Designing a minibinder for a YecA family protein

Our target is a YecA family protein from Bradyrhizobium, possibly a single domain of it. The site is built from helices and loops, and mixes nonpolar side chains with polar groups and exposed backbone.

Here is the target: MRVQNLSFDAWLEHSFGREVRFQQAAWYFDPEHDWWDPHPAEAVSHLTRLFEDPEPALSGFADSQIAQGLTYLVNTSASGDNGWLCSTDVPVKDRLRCVESVATLFAELFEPRCTPSLSHLSEADAGTLNCVCYMWWDAFPSLALAGDPDLPTLHESALRTMERILCLTSIACQESALHGLGHWQRDYDQKVGQIIDRFCEAHPRADPRLLAYAQSARCGCVL

And here is our starting binder, 64 residues long: MRRRLRLEGFKVFRLGDGTYLVWMLARYEDGRRVIFLLASNLETEEAAEFVREQFEEIVERFNR

Backbone model:
Amino acid sequence: MRVQNLSFDAWLEHSFGREVRFQQAAWYFDPEHDWWDPHPAEAVSHLTRLFEDPEPALSGFADSQIAQGLTYLVNTSASGDNGWLCSTDVPVKDRLRCVESVATLFAELFEPRCTPSLSHLSEADAGTLNCVCYMWWDAFPSLALAGDPDLPTLHESALRTMERILCLTSIACQESALHGLGHWQRDYDQKVGQIIDRFCEAHPRADPRLLAYAQSARCGCVL
Amino acid sequence: MRRRLRLEGFKVFRLGDGTYLVWMLARYEDGRRVIFLLASNLETEEAAEFVREQFEEIVERFNR
């Protein structure tokens, strides 16, 4: 069944108040589960509110529930069409605010809770949130849909947001932003190169493995 | 009417508590990327490999 018009608190419970099942697929693969299918304005509003203030909103959930719920929310096939940021039914200023709020999510949730593990190297000491932190830019924001006249503005906002995340102190957050910049290198090669060069120049004593990954991202060689 | 999925890969993460997570990476024909946390709290690498194999087969059937 598809659910719409959830209050913010009901939406949090729907998305995060789910059991993380032992040796089974996540709840959103069950054939009969209820799927959040909002109008784009509701989606952008709820996501922005969560991202701007994640600690009190998520304080009642375990990190495993948070990782599962964030994956559900950013995934276009599990939580509806995450093309909501490409919907002209939502004012561009609200969509920009949502994209920019991801930097706050990283600073307030991922930075204090992720371990200093490098996910692209599959290091064994990853925390539960490290995975969704690293994978974030594989799906969010999904700005691939053609015909949105605001796409260049949204893309610029996403690049600025990833640059803000590079300024955090968590190596996991820095790695995530480099991963995202690598995905965007093909379309924004000069801007991505400039952002990564500034990062490397400002951090000459960073972990050599992170600096090597920065060079891979600069060439668009991420996965 | 179904959207077709192109499987792009899997990521298996081993957590500090010794459990495993399995993620699937895919893409729709319109270019949109999707990621799925398929399963968590897996105790062994063999359990993670089994999850990967099951979802490879499911995607193949979905696309037929």
């Amino acid at each position: 069944m598809r659910v719409q018009n959830l209050s913010f608190d009901a939406w949090l419970e729907h998305s995060f108040g789910r059991e993380v099942r032992f040796q089974q697929a996540a709840w959103y693969f069950d054939p009969e589960h209820d799927w959040w299918d909002p109008h784009p304005a509701e989606a952008v509003s709820h996501l922005t509110r969560l991202f701007e203030d994640p600690e009190p909103a998520l304080s009642g959930f375990a990190d495993s529930q948070i990782a599962q719920g964030l994956t559900y929310l950013v995934n276009t096939s599990a939580s509806g069409d995450n093309g909501w940021l490409c919907s002209t039914d939502v004012p561009v200023k609200d969509r920009l605010r949502c994209v920019e709020s991801v930097a706050t999510l990283f600073a307030e949730l991922f930075e204090p809770r992720c371990t200093p593990s490098l996910s692209h190297l599959s290091e064994a000491d990853a925390g539960t949130l490290n995975c969704v932190c690293y994978m974030w830019w594989d799906a969010f924001p999904s700005l691939a849909l053609a015909g949105d006249p605001d796409l260049p503005t949204l893309h610029e906002s996403a690049l600025r947001t990833m640059e803000r995340i590079l300024c955090l102190t968590s190596i996991a957050c820095q790695e995530s932003a480099l991963h995202g910049l690598g995905h965007w290198q093909r379309d924004y090669d000069q801007k991505v190169g400039q952002i990564i060069d500034r990062f490397c120049e400002a951090h000459p004593r960073a972990d050599p493995r992170l600096l090597a990954y920065a060079q891979s991202a600069r060439c668009g060689c991420v996965l | 009417m179904r959207r077709r999925l192109r499987l792009e890969g899997f990521k298996v993460f081993r957590l500090g508590d010794g459990t495993y997570l399995v993620w699937m990476l895919a893409r729709y024909e319109d270019g949109r990327r999707v990621i799925f946390l398929l399963a968590s709290n897996l105790e062994t690498e063999e359990a993670a490999e089994f999850v990967r194999e099951q979802f490879e087969e499911i995607v193949e059937r979905f696309n037929r």

The binder presents a sheet. Its first two strands lie against the target around Cys131 and Met135, and its third runs past the target's Asp138, Asn75 and Tyr28 into a loop near target Gln23. Every structure and every effect on binding here is computed, not measured. We compare each candidate with the best design so far, which we call the reference.

1. Relative to the starting binder, Ile35Ala with Ser40Thr strengthens the predicted association. On the third strand, alanine keeps the backbone hydrogen bond to target Asn75 and still touches Asp138, but gives up Met135 and Ala139. In the loop, threonine only grazes the target, as serine does. Less crowding at position 35 may help, though we cannot separate the mutations. Both enter the reference.

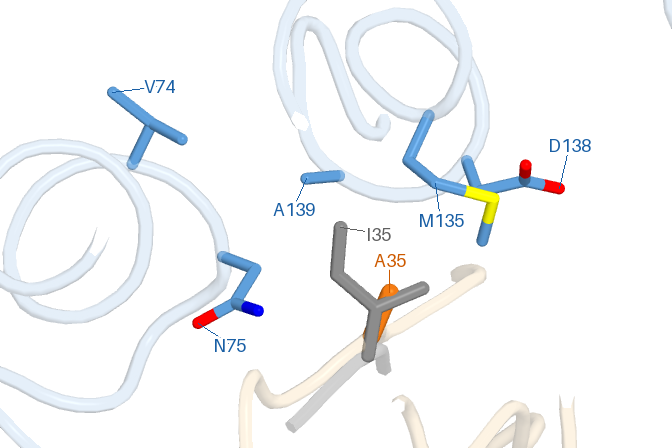
Ile35Ala near target Asn75, Met135, Asp138 and Ala139, with the old side chain gray, the new one orange and target residues blue. In every panel, a dashed line is a polar contact in that particular model; only those that persist from model to model count as bonds in the text.

2. As for Arg33Ile with Leu42Tyr, this candidate is predicted to bind more loosely, and we drop it. In the reference, third-strand Arg33 hydrogen-bonds to the backbone of target Trp137 and touches His183, while the binder's Leu42 meets target Gln23. Isoleucine cannot supply that bond, but the candidate cannot be placed reliably, so its contacts are unknown.

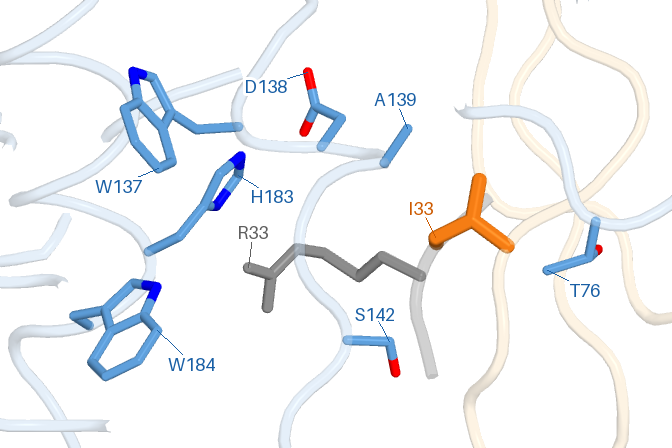
Arg33Ile near target Trp137, Asp138 and His183.

3. The Met1Leu mutation boosts predicted affinity, and we keep it. Neither residue at this end of the binder holds a consistent contact with the target. Elsewhere, binder Leu15 gains target Thr128, and binder Asn41 gains a backbone hydrogen bond with target Gln23. Nothing local explains the improvement.

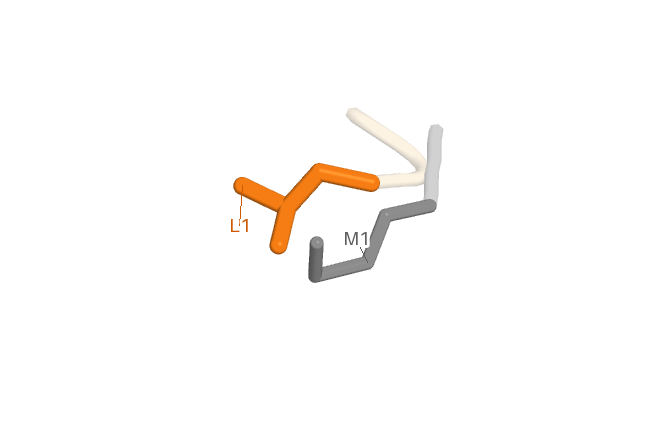
Met1Leu, with no target residue close enough to draw.

4. Bearing Leu21Asn, the binder is expected to bind less strongly, so leucine stays. On the second strand, leucine rests against target Cys131, which asparagine hardly reaches. Binder Leu15 also loses target Ala126 and Thr128. A polar amide is probably a poor substitute for nonpolar packing here.

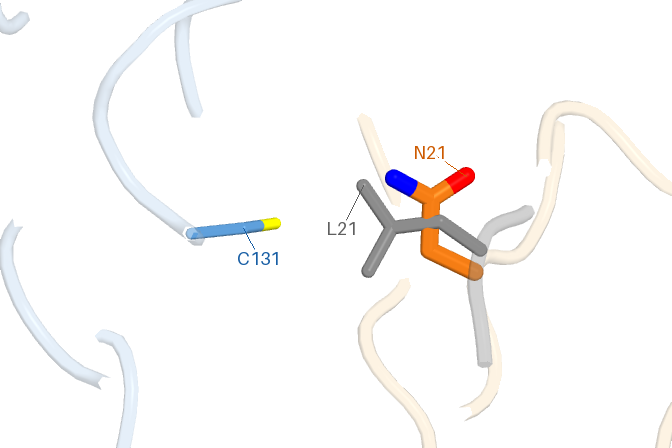
Leu21Asn beside target Cys131.

5. The computed consequence of Gly16Tyr is weakened binding, and we retain glycine. In this loop, glycine makes backbone hydrogen bonds with target Ala124 and Ala126. Tyrosine adds contact with the target's Thr115, Asp125 and Gly127, but loses the Ala124 bond. Perhaps a close backbone fit matters more than added surface.

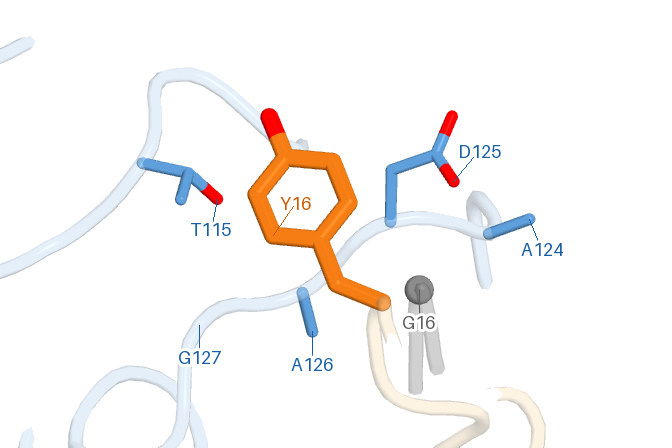
Gly16Tyr near target Thr115 and Ala124 through Gly127.

6. If we introduce Leu21Met, binding is predicted to improve. Methionine keeps the contact with target Cys131 and also reaches Thr128. Taken with the asparagine result, this suggests that the position suits a nonpolar side chain with some reach. Met21 joins the reference.

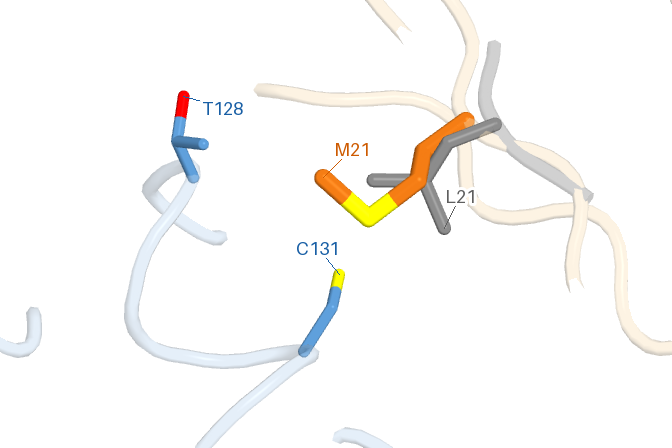
Leu21Met beside target Thr128 and Cys131.

7. Relative to the reference, Thr40Leu with Leu42Lys greatly weakens the modelled association, and we keep neither. Locally the loop gains: Leu40 meets target Val20 and Ser64, while Lys42 stays against target Gln23 and hydrogen-bonds to the Gln24 backbone. But binder Leu25 loses target Met135 and Asp138, so the local gains may come at the expense of the sheet's fit.

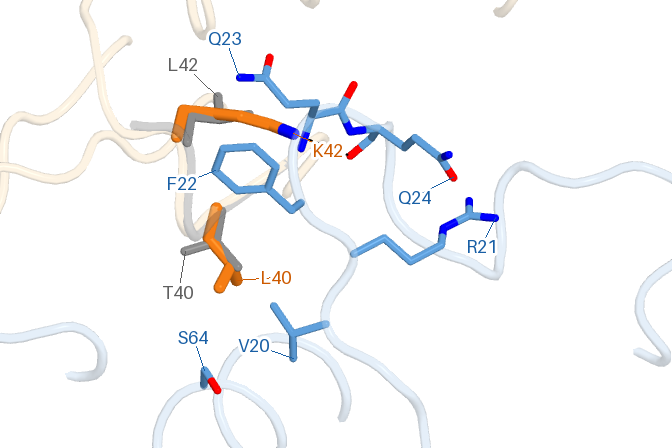
Thr40Leu and Leu42Lys near target Val20, Gln23, Gln24 and Ser64.

8. As for Glu43Ser with Phe50Ala, the prediction is tighter binding, and both carry forward. In the loop, serine preserves the contact with target Phe22 and the backbone hydrogen bond to Gln23, and adds a side-chain bond to that glutamine. Position 50, in the binder's helix, has no lasting target contact either way. The short hydroxyl is a plausible cause, but it is not tested alone.

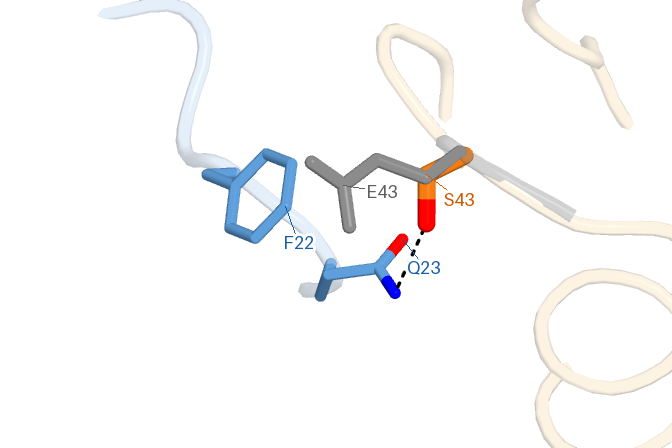
Glu43Ser beside target Phe22 and Gln23.

9. The Ala35Leu mutation severely compromises predicted affinity, so alanine stays. Alanine sits against target Asp138 and Ala139, whereas leucine leaves us without a trustworthy bound arrangement. This mutation comes alone, and suggests there is little room between the third strand and the target here.

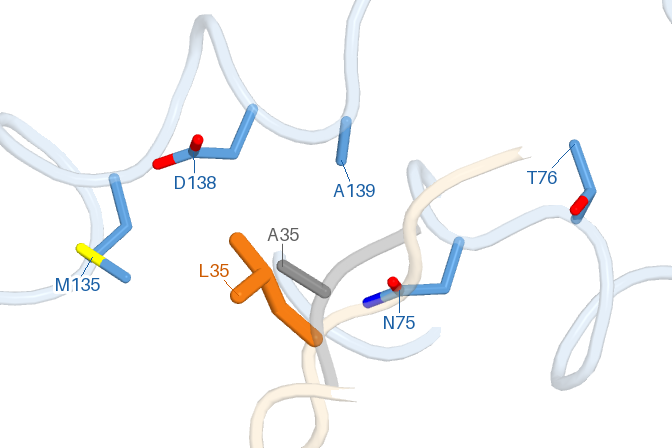
Ala35Leu near target Asn75, Asp138 and Ala139.

10. Bearing Ala35Val and Leu38His, the binder is predicted to bind far less strongly, and we discard both. The binder shifts, and position 35 leaves target Asp138 and Ala139 for Phe29. Farther along the strand, His38 keeps the backbone bond with target Ala26, but trades Phe29 for contacts including Gln68, Thr71 and a hydrogen bond to Tyr28. Either mutation could drive the shift.

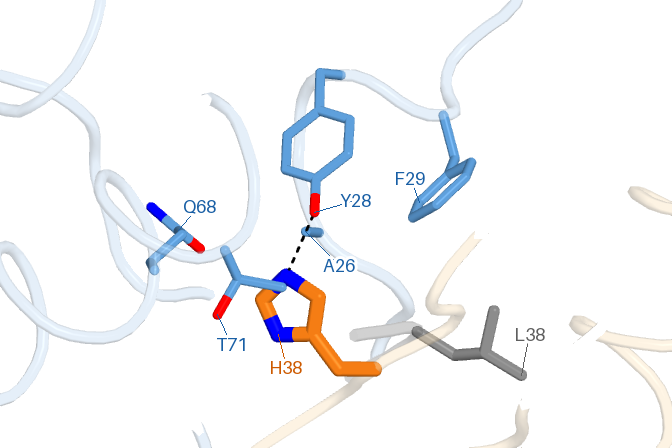
Leu38His among target Ala26, Tyr28, Phe29, Gln68 and Thr71.

11. The expected consequence of Val34Ser is roughly preserved binding. This third-strand valine only brushes target Asn75 and Asp138, while serine hydrogen-bonds to Asn75. The new bond may simply repay the cost of taking polar groups out of water. The reference keeps valine.

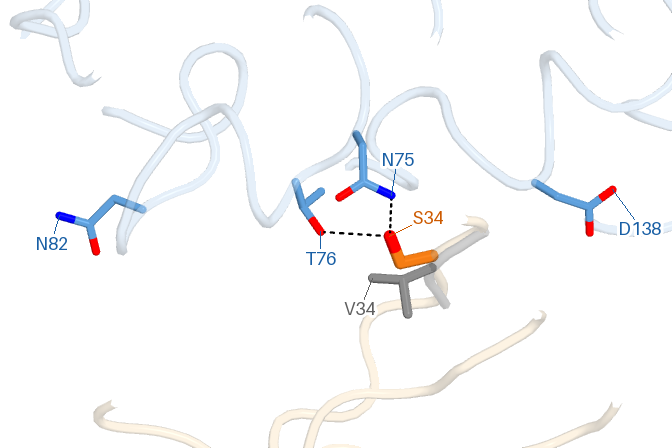
Val34Ser near target Asn75 and Asp138.

12. If we introduce Leu42Phe and Ala47Leu, predicted binding weakens sharply, so neither stays. Phenylalanine touches target Gln23 just as leucine does, and helix position 47 loses its faint contact with that residue. Binder Leu15 loses target Thr128, and binder Leu25 loses target Met135 and Asp138. The added bulk may disturb how the sheet sits.

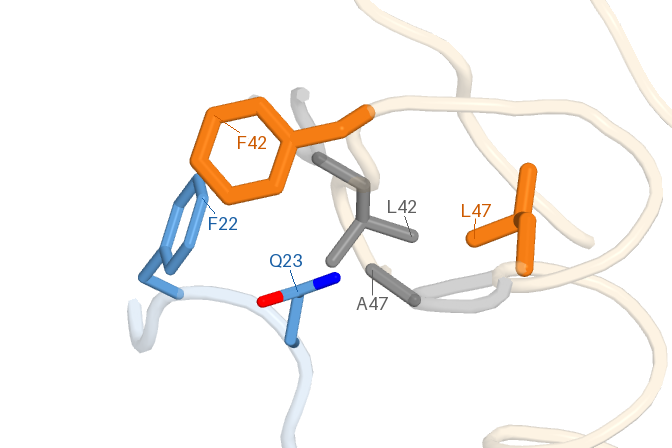
Leu42Phe and Ala47Leu near target Phe22 and Gln23, with the old binder laid onto the new pose.

13. Relative to the reference, Leu38Ile weakens the computed association, and leucine remains. Both residues make the backbone bond with target Ala26 and touch Phe29, so local contacts do not explain the difference. Branching closer to the backbone might nudge the sheet, since binder Leu25 again loses target Met135 and Asp138.

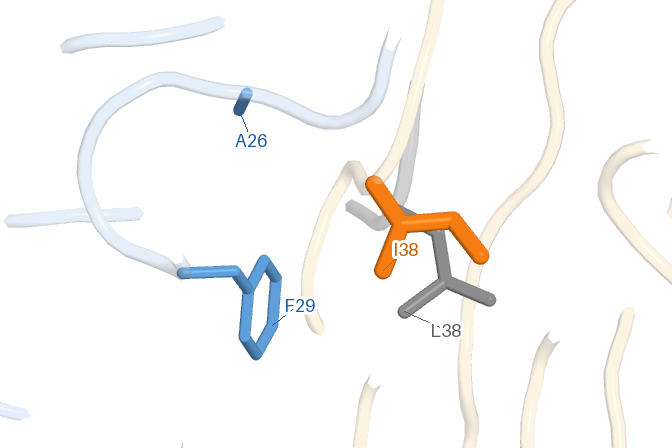
Leu38Ile beside target Ala26 and Phe29.

14. As for Arg32Leu with Ala35Glu, this candidate is predicted to bind much more loosely, and we set it aside. On the third strand, Leu32 meets target Ala78 and Ser142, where arginine makes only glancing contacts. Glu35 touches target Met135 but puts its negative charge close to Asp138. Repulsion and crowding are likely contributors, though position 32 may share the blame.

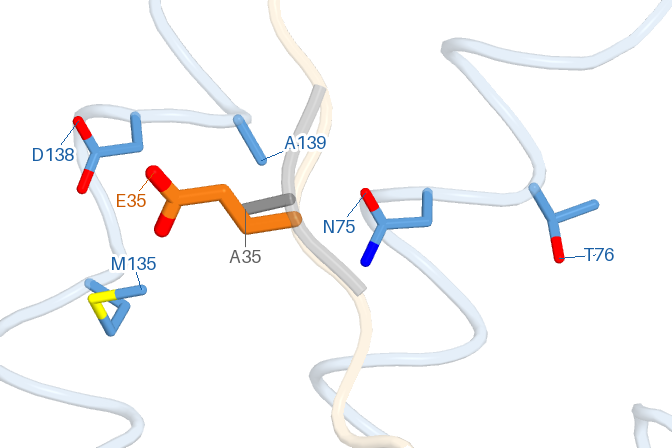
Ala35Glu near target Asn75, Met135 and Asp138.

15. The Leu15Lys mutation sharply reduces modelled affinity, so we keep leucine. On the first strand, leucine lies against target Thr128, while lysine merely skims that region. Binder Arg3 gains a salt bridge with target Asp81, but binder Leu25 and Phe55 lose contacts. This patch seems to prefer nonpolar packing to a flexible, charged chain.

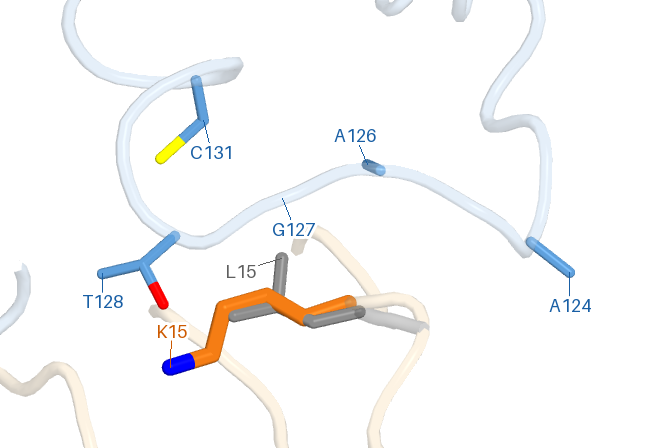
Leu15Lys near target Ala124, Ala126, Gly127 and Thr128.

16. Bearing Asn41Asp and Gln54Glu, the binder is expected to bind more strongly, and both enter the reference. In the loop, asparagine touches target Phe22 and shares a backbone bond with Gln23. Aspartate instead meets target Val20 and hydrogen-bonds to Ser64, whose hydroxyl is a natural partner for a carboxylate. Helix position 54 has no stable target contact before or after, but we cannot exclude a contribution from it.

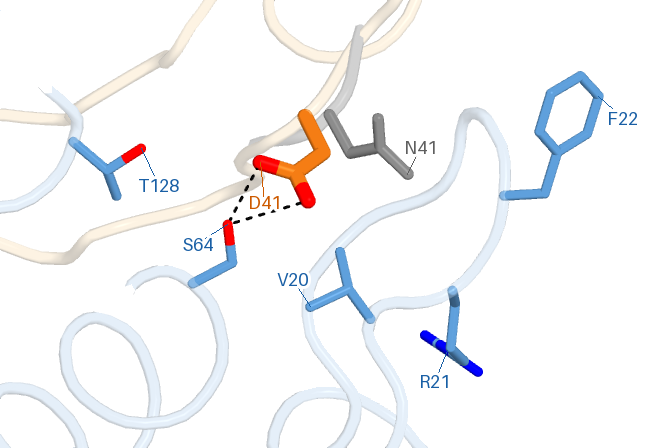
Asn41Asp near target Val20, Phe22 and Ser64.

17. If we introduce Phe36Ile, predicted binding stays about the same. On the third strand, phenylalanine touches target Phe29, Asn75 and Ser77, while isoleucine touches Tyr28 and Phe29. Binder Ala35 loses a backbone bond with target Asp138, yet the two nonpolar arrangements appear comparable. The reference keeps phenylalanine.

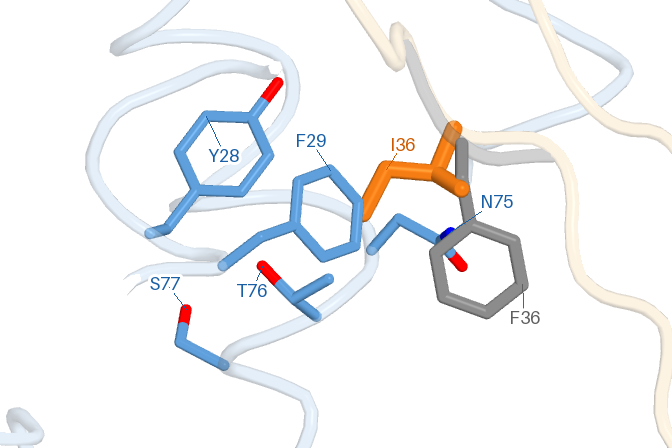
Phe36Ile among target Tyr28, Phe29, Asn75 and Ser77.

Our best design is candidate 16, predicted to bind far better than the start, with a confidently modelled interface. It carries Met1Leu, Leu21Met, Ile35Ala, Ser40Thr, Asn41Asp, Glu43Ser, Phe50Ala and Gln54Glu.

Here is its sequence: LRRRLRLEGFKVFRLGDGTYMVWMLARYEDGRRVAFLLATDLSTEEAAEAVREEFEEIVERFNR

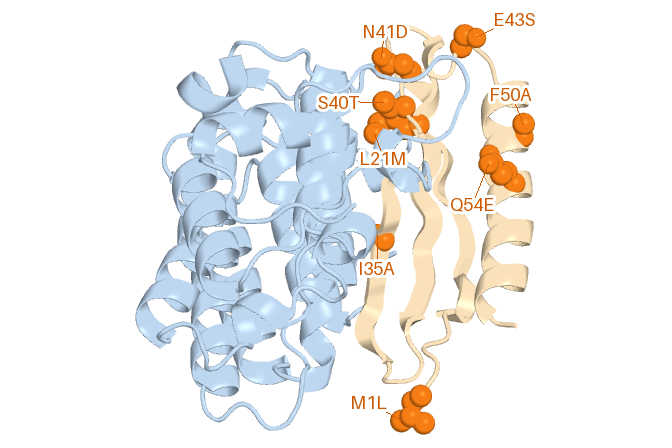
The whole final complex, with the target pale blue, the binder pale orange and side chains that differ from the start as orange spheres.

So what does this target want? The predictions favor a nonpolar sheet face, with binder Phe13, Leu15, Met21, Trp23 and Leu25 covering the target around Thr128, Cys131 and Met135. They favor backbone hydrogen bonds from binder Gly16, Ala35, Leu37 and Leu38, with small residues at 16 and 35. Polar partners complete the modelled interface: binder Arg33 with target Asp138, binder Asp41 with target Ser64, and binder Ser43 with target Gln23, though these positions are changed only in paired mutations. Binder position 34 tolerates serine, and 36 tolerates isoleucine.

On the binder, the predictions argue against lysine at 15, tyrosine at 16, asparagine at 21, isoleucine at 38 and bulk at 35. Less certainly, they disfavor negative charge at 35 and an aromatic residue or lysine at 42. And they favor judging the whole interface, because a new local contact can accompany weaker predicted binding when the sheet loses its hold elsewhere.